Engineer: A tryptophan sits at the edge of this site, just after the start of the target chain, beside a helix that mixes isoleucines with polar side chains. The target is an archaeal YcfA family protein, and the binder is a nanobody.

Target sequence: MWTALSKIPLLSALKVIKTLSAFGYEPIRRTGSHIHLLHPETKRLVTVQNHPGIAIGTLISILIQADIERKDFLSHLK

Starting nanobody: EVQLVESGGGLVQPGRSLTLSCAASGFTISDDVMGWYRQAPGKQRELVAAIYGSRSIYADSVKGRFTISRDNAKNSIYLQMNSLRPEDTALYYCARLDSETVSEEDFVWGQGTQVTVSS

Predicted complex (target, then binder):
């Protein structure tokens, strides 16, 4: 289940972005409240809305677009 | 207008199979993360499966039994549910999981289709 994600407090955009950097994503542009990240090797682009509490379903959507397994993401969460 | 319409729910015996369908209108599903959620009475809505491009993910409780798929020509997603158990009983919702929102309330949601697994 998604239990491991649901056991932690909602993550801020900054925490998500910091964690995504461990997977090679780099912030490249900001459009209003949206922060755009590019993986320079895969050319995958993901966008995170700058907010102190990202809902679990939104985080899941970010991770599937980023091609990051739930357990790998959690292992880098600080 | 953006809409999702689920169908295919029903009453089935344990061990049987069902296929849920979700037809989308007002947008092209191939560009989005699409998923199935379920909500049992007295419980929170939970993600069952999601699909994006060629990537699919599943809740641990349904992995190996459920398969999400997409038909871009029909602008639809499906959930094949095999080996159904009483604990799969829930209202099943189709959703577009917008990664750029803050809250799941802001996803596009269908109205739901009831699946009841009982002997």

How do they fit together?

Analyst: All structures here are modelled, and every outcome is a prediction drawn from them rather than a measurement. Numbering is sequential along each chain, with no antibody scheme. The binder's CDR3 follows the target helix from G57 to Q65 and reaches H34, T47, Q49 and H51. CDR1 and CDR2 gather around target I64, while the framework meets target W2, I60 and R70.

Engineer: The first step is I57D in the binder's CDR2, where isoleucine rests against target W2 and I64. What happens?

Analyst: The variant is expected to be a stronger binder, so it becomes the parent sequence, the best design so far and the basis for comparison. The aspartate gives up I64 but still touches W2, and it forms a salt bridge with target R70. That charge pairing probably outweighs the lost hydrophobic contact.

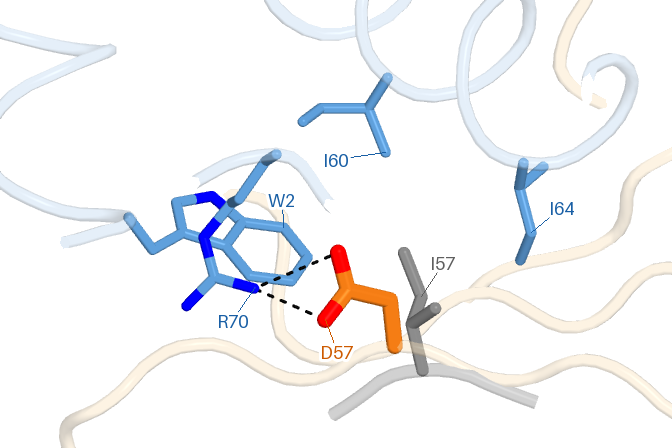
I57D beside target W2, I60, I64 and R70, with the old side chain gray, the new one orange and target residues blue. In every panel, a dashed line is a polar contact in that particular model; a bond that most other predictions lack is treated as absent in the text.

Engineer: Nearby, binder Y52 lies against target I64 and Q65. What about Y52D?

Analyst: That is expected to be a much weaker binder. No reliable bound arrangement emerges, so there are no new contacts to read. Placing a carboxylate beside the hydrophobic I64 may be costly, since it would shed water without gaining a partner charge.

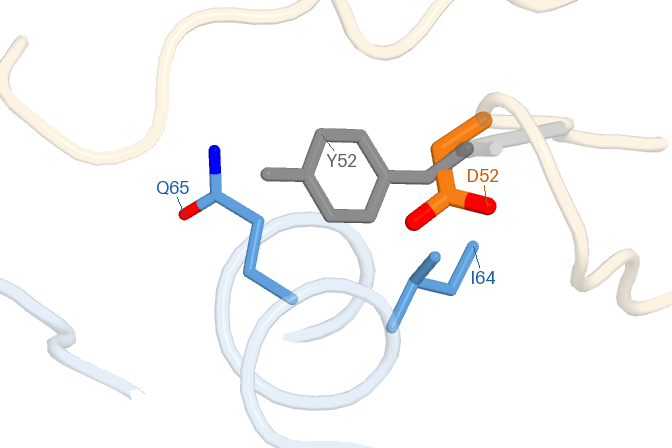
Y52D with target I64 and Q65.

Engineer: In CDR3, L97 touches target S61. How does L97Y fare?

Analyst: A much weaker binder is expected, and the complex cannot be placed with confidence. One possibility is that the rigid ring does not fit where leucine meets the helix.

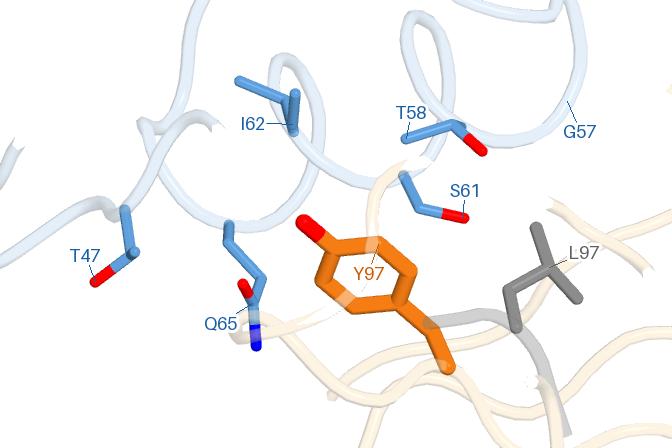
L97Y with target G57, T58, S61, I62 and Q65.

Engineer: And L97H, replacing that same leucine against target S61?

Analyst: It is expected to be a weaker binder. Histidine touches target G57 and hydrogen bonds to its backbone and to S61. However, binder V33 and R55 lose their packing against target I64, and binder L47 loses target W2. The new bonds may come at the price of a poorer fit elsewhere.

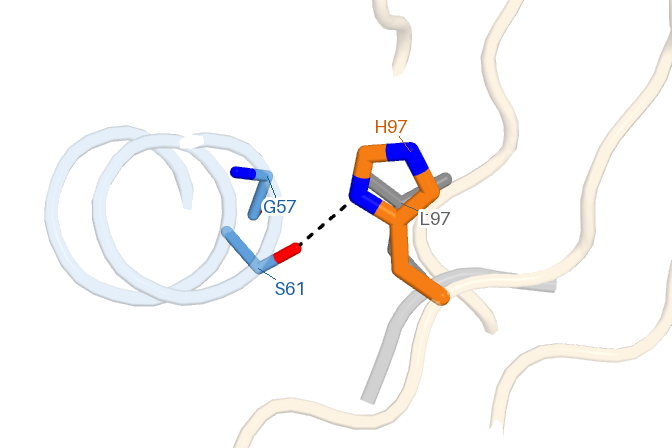
L97H with target G57 and S61.

Engineer: Further along CDR3, V102 leans on target Q49 and H51 and makes a backbone hydrogen bond with A55. What does V102G do?

Analyst: It is expected to be a comparable binder, and the swap is not kept. Glycine loses the side chain contacts but retains the A55 bond and adds a backbone bond to target T58. Backbone bonding may make up for the missing valine.

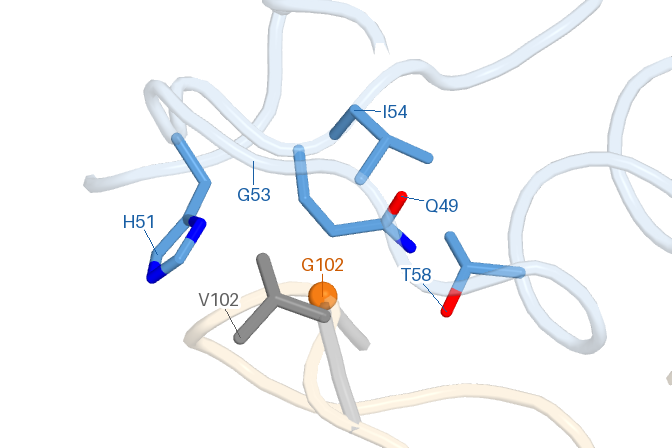
V102G with target Q49, H51 and T58.

Engineer: A50 in CDR2 only grazes target I64. What about A50G?

Analyst: This variant is expected to be a far weaker binder, with no dependable model of the complex. So slight a contact does not explain that. The methyl group may support the nanobody's own packing, or glycine may loosen the base of CDR2.

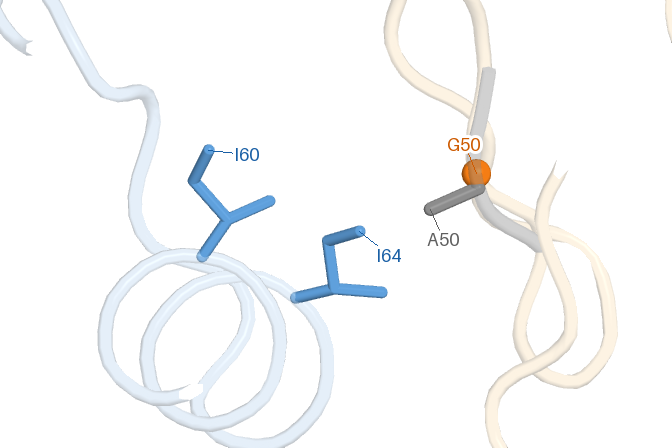
A50G with target I60 and I64.

Engineer: S99 in CDR3 sits against target S61 and I62, hydrogen bonds to Q65, and bonds to S61 through its backbone. How does S99D compare?

Analyst: Expect a much weaker binder. Its position on the target is uncertain, but serine appears to suit a snug, partly polar spot. Aspartate is larger and charged, and its side chain cannot donate a hydrogen bond as a hydroxyl can.

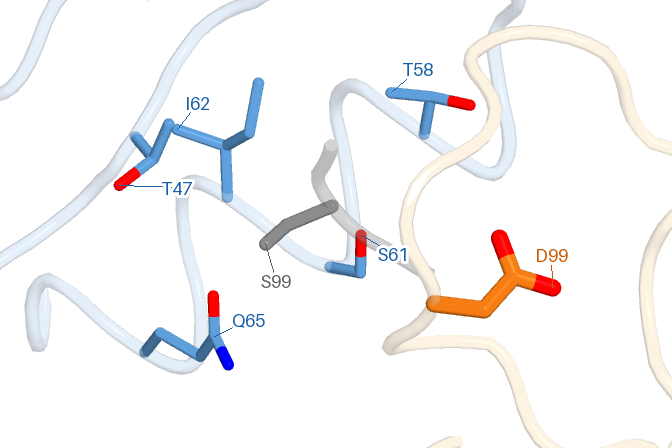
S99D laid onto the parent sequence's pose, with target S61, I62 and Q65.

Engineer: Next, E100D and F107I come together in CDR3. E100 touches target H34 and T47, with a backbone bond to H34, and F107 covers target G57.

Analyst: The pair is expected to give a much weaker binder. D100 hydrogen bonds to H34 but no longer packs against it or T47, and I107 has no lasting target contact. Both replacements may lack the necessary reach, though their effects cannot be separated.

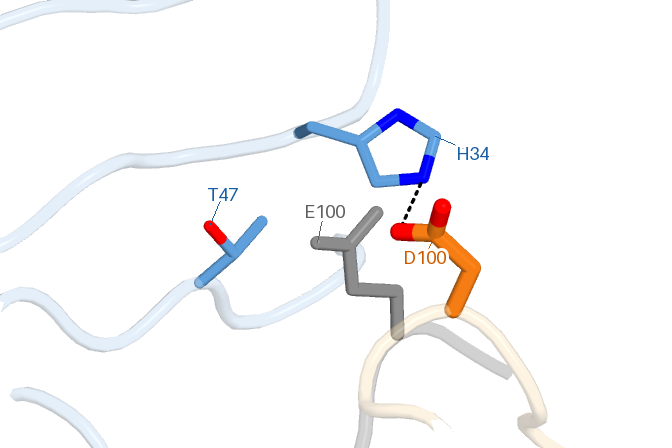
E100D with target H34 and T47.

Engineer: What about L97F with D98I? The leucine contacts target S61, while its CDR3 neighbour D98 just brushes target T58 and S61.

Analyst: This is expected to be a far weaker binder, without a trustworthy bound structure. A poorly fitting ring would agree with L97Y, but losing the aspartate could also disturb the loop.

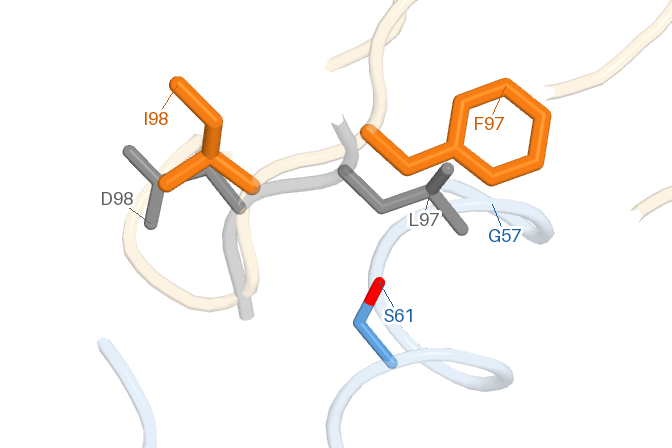
L97F and D98I with target G57 and S61.

Engineer: Now V102G is paired with S103Y. The valine meets target Q49, H51 and A55, and binder S103 lightly touches target A55 and T58.

Analyst: Together they are expected to make a weaker binder. Y103 rests on target H51 and hydrogen bonds to it, but G102 bonds to T58 instead of A55, and binder S99 loses its contacts with target S61 and I62. Since V102G alone changes little, adding tyrosine probably shifts the loop in this background.

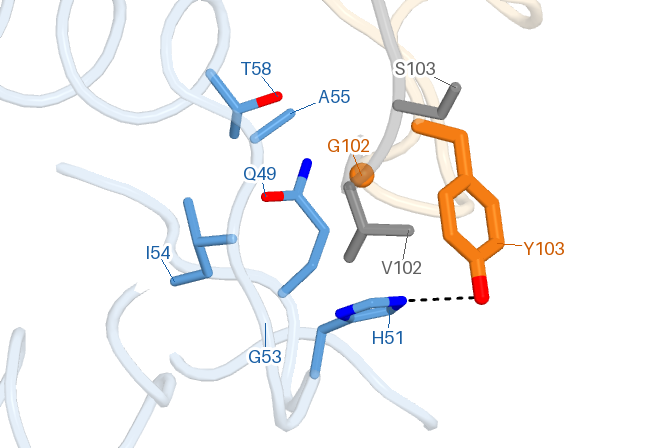
V102G and S103Y with target Q49, H51, A55 and T58.

Engineer: Back in CDR2, D57 pairs with target R70, and both it and binder A59 touch target W2. What comes of D57E with A59I?

Analyst: A much weaker binder is expected, and no convincing placement is found. Glutamate keeps the negative charge, so charge alone seems insufficient. Its extra length, the bulk of isoleucine, or both may crowd this corner.

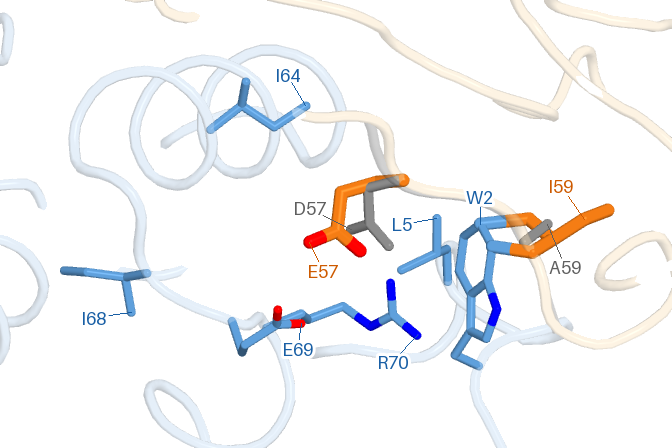
D57E and A59I with target W2, L5, I64 and R70.

Engineer: L97N puts a polar side chain of similar size where leucine meets target S61. What is the prediction?

Analyst: It is expected to be a much weaker binder. Asparagine only skims target G57 and S61, and binder S99 loses its backbone bond to S61. Taken with the ring substitutions, this suggests that leucine's shape and hydrophobicity both matter.

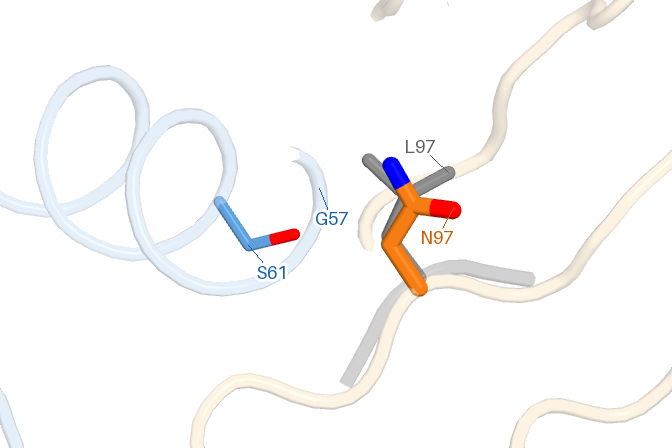
L97N with target G57 and S61.

Engineer: And D57P, replacing the aspartate that touches target W2 and pairs with R70?

Analyst: That variant is expected to be a far weaker binder. Proline contacts target I64 instead, and the salt bridge is gone. Binder A59 also loses target W2, and binder D60 stops packing against target M1. The missing charge is a likely cause, perhaps compounded by proline's constrained backbone.

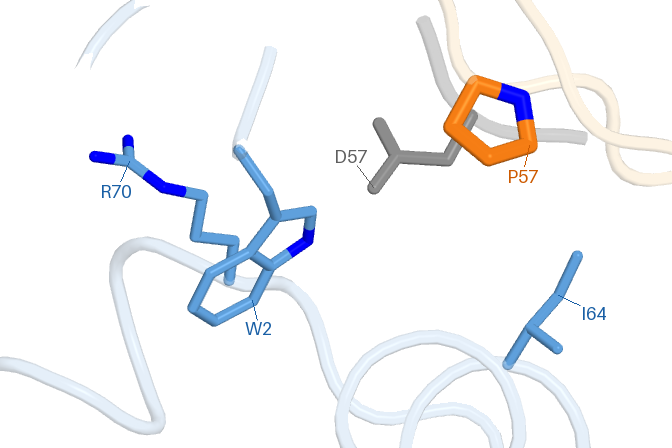
D57P with target W2, I64 and R70.

Engineer: Y52H puts a different ring where the binder's tyrosine lies against target I64 and Q65. How does it do?

Analyst: The expectation is a weaker binder. Histidine touches the same residues, although binder R55 no longer packs against I64. The contacts explain little, but a more polar ring may be a poorer neighbour for that isoleucine.

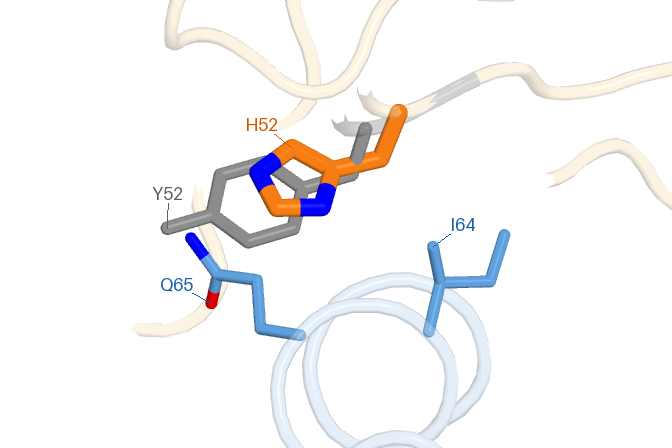
Y52H with target I64 and Q65.

Engineer: The next step combines V102Y and F107L in CDR3. The valine touches target Q49 and H51 and shares a backbone hydrogen bond with A55, while the phenylalanine lies over target G57. How does the pair compare?

Analyst: It is expected to be a weaker binder. Tyrosine keeps the valine's contacts, but L107 makes no consistent contact with the target. Binder L47, D57 and A59 all lose target W2, while binder L47 picks up target L5 and binder L97 picks up target G57. Losing the ring over G57 may matter, as it may in the step with F107I, but neither swap is tried alone, so the cause stays open.

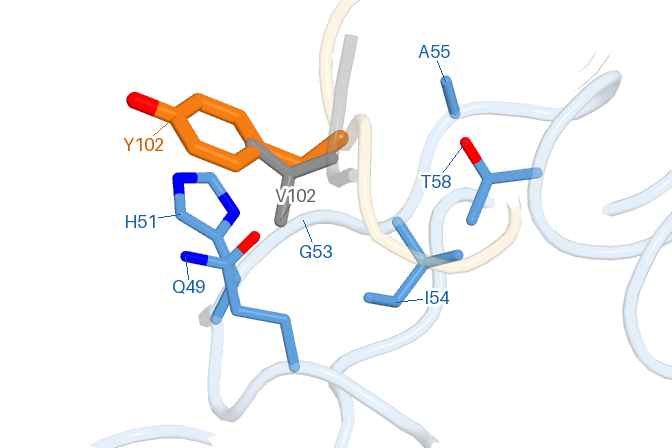
V102Y with target Q49, H51, A55 and T58.

Engineer: What about Y52G, which takes the binder's tyrosine side chain away from target I64 and Q65?

Analyst: It is expected to be a stronger binder, and Y52G joins I57D in the parent sequence. Glycine scarcely reaches I64, but its neighbours rearrange. Binder R55 gives up its bond to the I64 backbone, escapes the like charge of target R44 and touches target I68. Binder D57 now packs against target R70, and binder L97 regains a backbone bond to target S61. Extra room or flexibility may let CDR2 settle, whereas aspartate and histidine would leave a polar side chain beside I64.

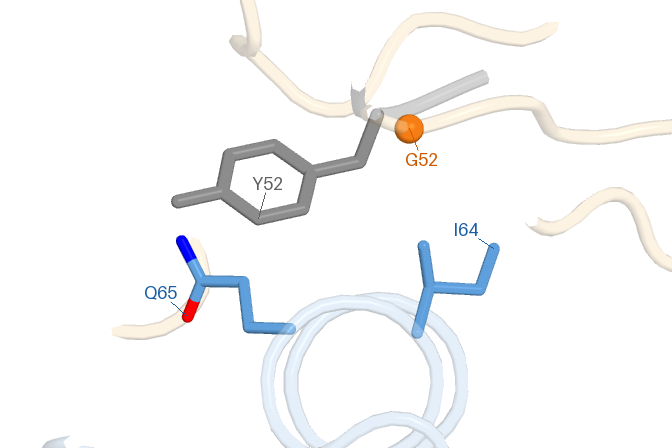
Y52G with target I64 and Q65.

Engineer: In this parent sequence, Y58 in CDR2 hydrogen bonds to target R70 through its backbone. What does Y58S change?

Analyst: It is expected to be about as strong a binder, so the parent sequence stays. Serine makes the same backbone bond, which suggests that the ring contributes little to the interface.

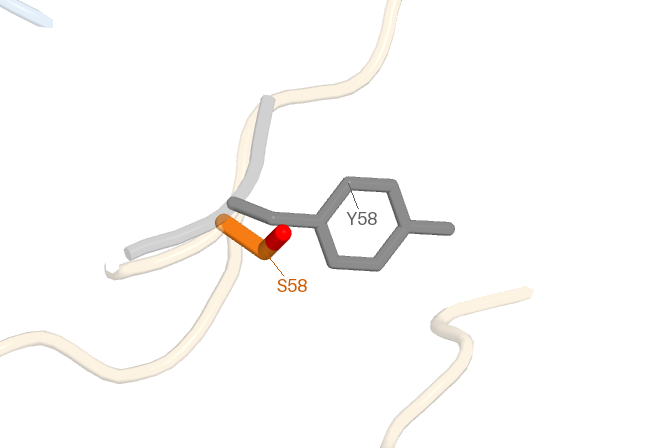
Y58S, with no target residue near enough to draw.

Engineer: Suppose Y58S comes with T101A in CDR3. Both original residues use backbone hydrogen bonds, Y58 to target R70 and T101 to target T58.

Analyst: The combination is expected to be a stronger binder, and both swaps are kept. Those bonds persist, and binder S99 gains a backbone bond to target S61. Binder E100 now bonds to target H34 through its side chain rather than its backbone, while binder V102 loses its bond with target A55. Because Y58S alone is neutral, T101A probably helps, perhaps by letting CDR3 reseat, though it may need S58 to do so.

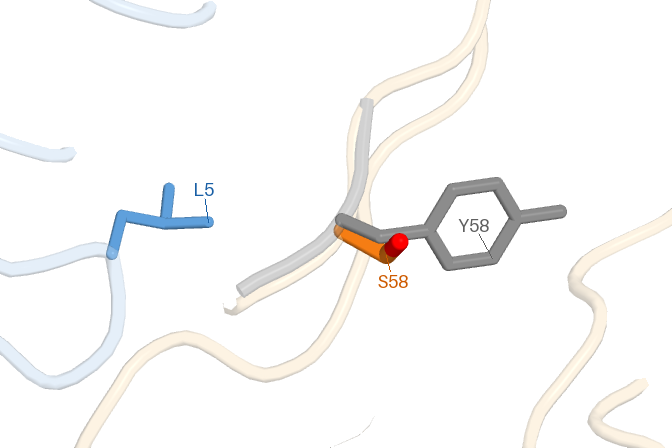
Y58S with target L5.

Engineer: Which design comes out on top?

Analyst: The one carrying Y52G, I57D, Y58S and T101A. It is expected to be a much stronger binder than the starting nanobody, and its interface is modelled with confidence.

Best nanobody: EVQLVESGGGLVQPGRSLTLSCAASGFTISDDVMGWYRQAPGKQRELVAAIGGSRSDSADSVKGRFTISRDNAKNSIYLQMNSLRPEDTALYYCARLDSEAVSEEDFVWGQGTQVTVSS

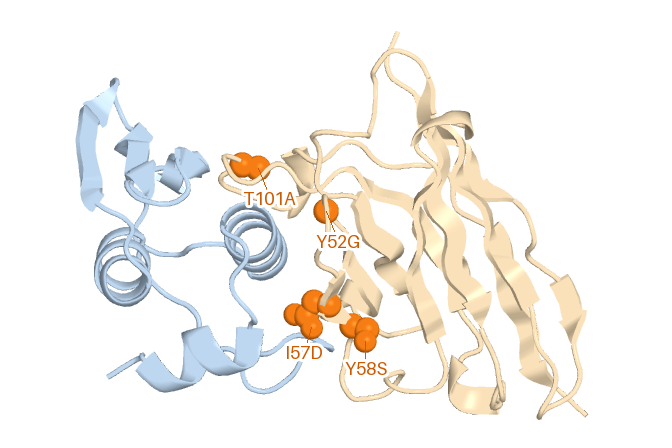
The whole final complex, with the target pale blue, the binder pale orange and the side chains that differ from the start as orange spheres.

Engineer: So what does this target want from a binder?

Analyst: The predictions favor negative charge facing target R70, supplied by aspartates at binder positions 57 and 60. Around target I64, they favor small residues in CDR2, alanine at 50 and glycine at 52. Binder V33 and R55 provide the packing there, with R55 also forming a salt bridge to target D67, while framework L47 covers target L5 and I60.

Along the target helix, they favor leucine at binder 97, against G57 and S61, and a small, uncharged serine at 99, against S61, I62 and Q65. The best design also keeps a long glutamate at 100 to reach target H34 and T47, alanine at 101, and a phenylalanine ring at 107 over target G57, though the evidence for these comes only from paired swaps. Binder positions 58 and 102 tolerate smaller side chains, perhaps because their backbones can still bond to the target.

The predictions argue against rings or asparagine at binder 97, aspartate at 99, aspartate or histidine at 52, proline at 57 and glycine at 50. Added bulk at 59 or 103 is suspect too, though neither is tried alone. Overall, they favor side chains that let both loops sit closely on the helix over ones that add a hydrogen bond but unseat their neighbours.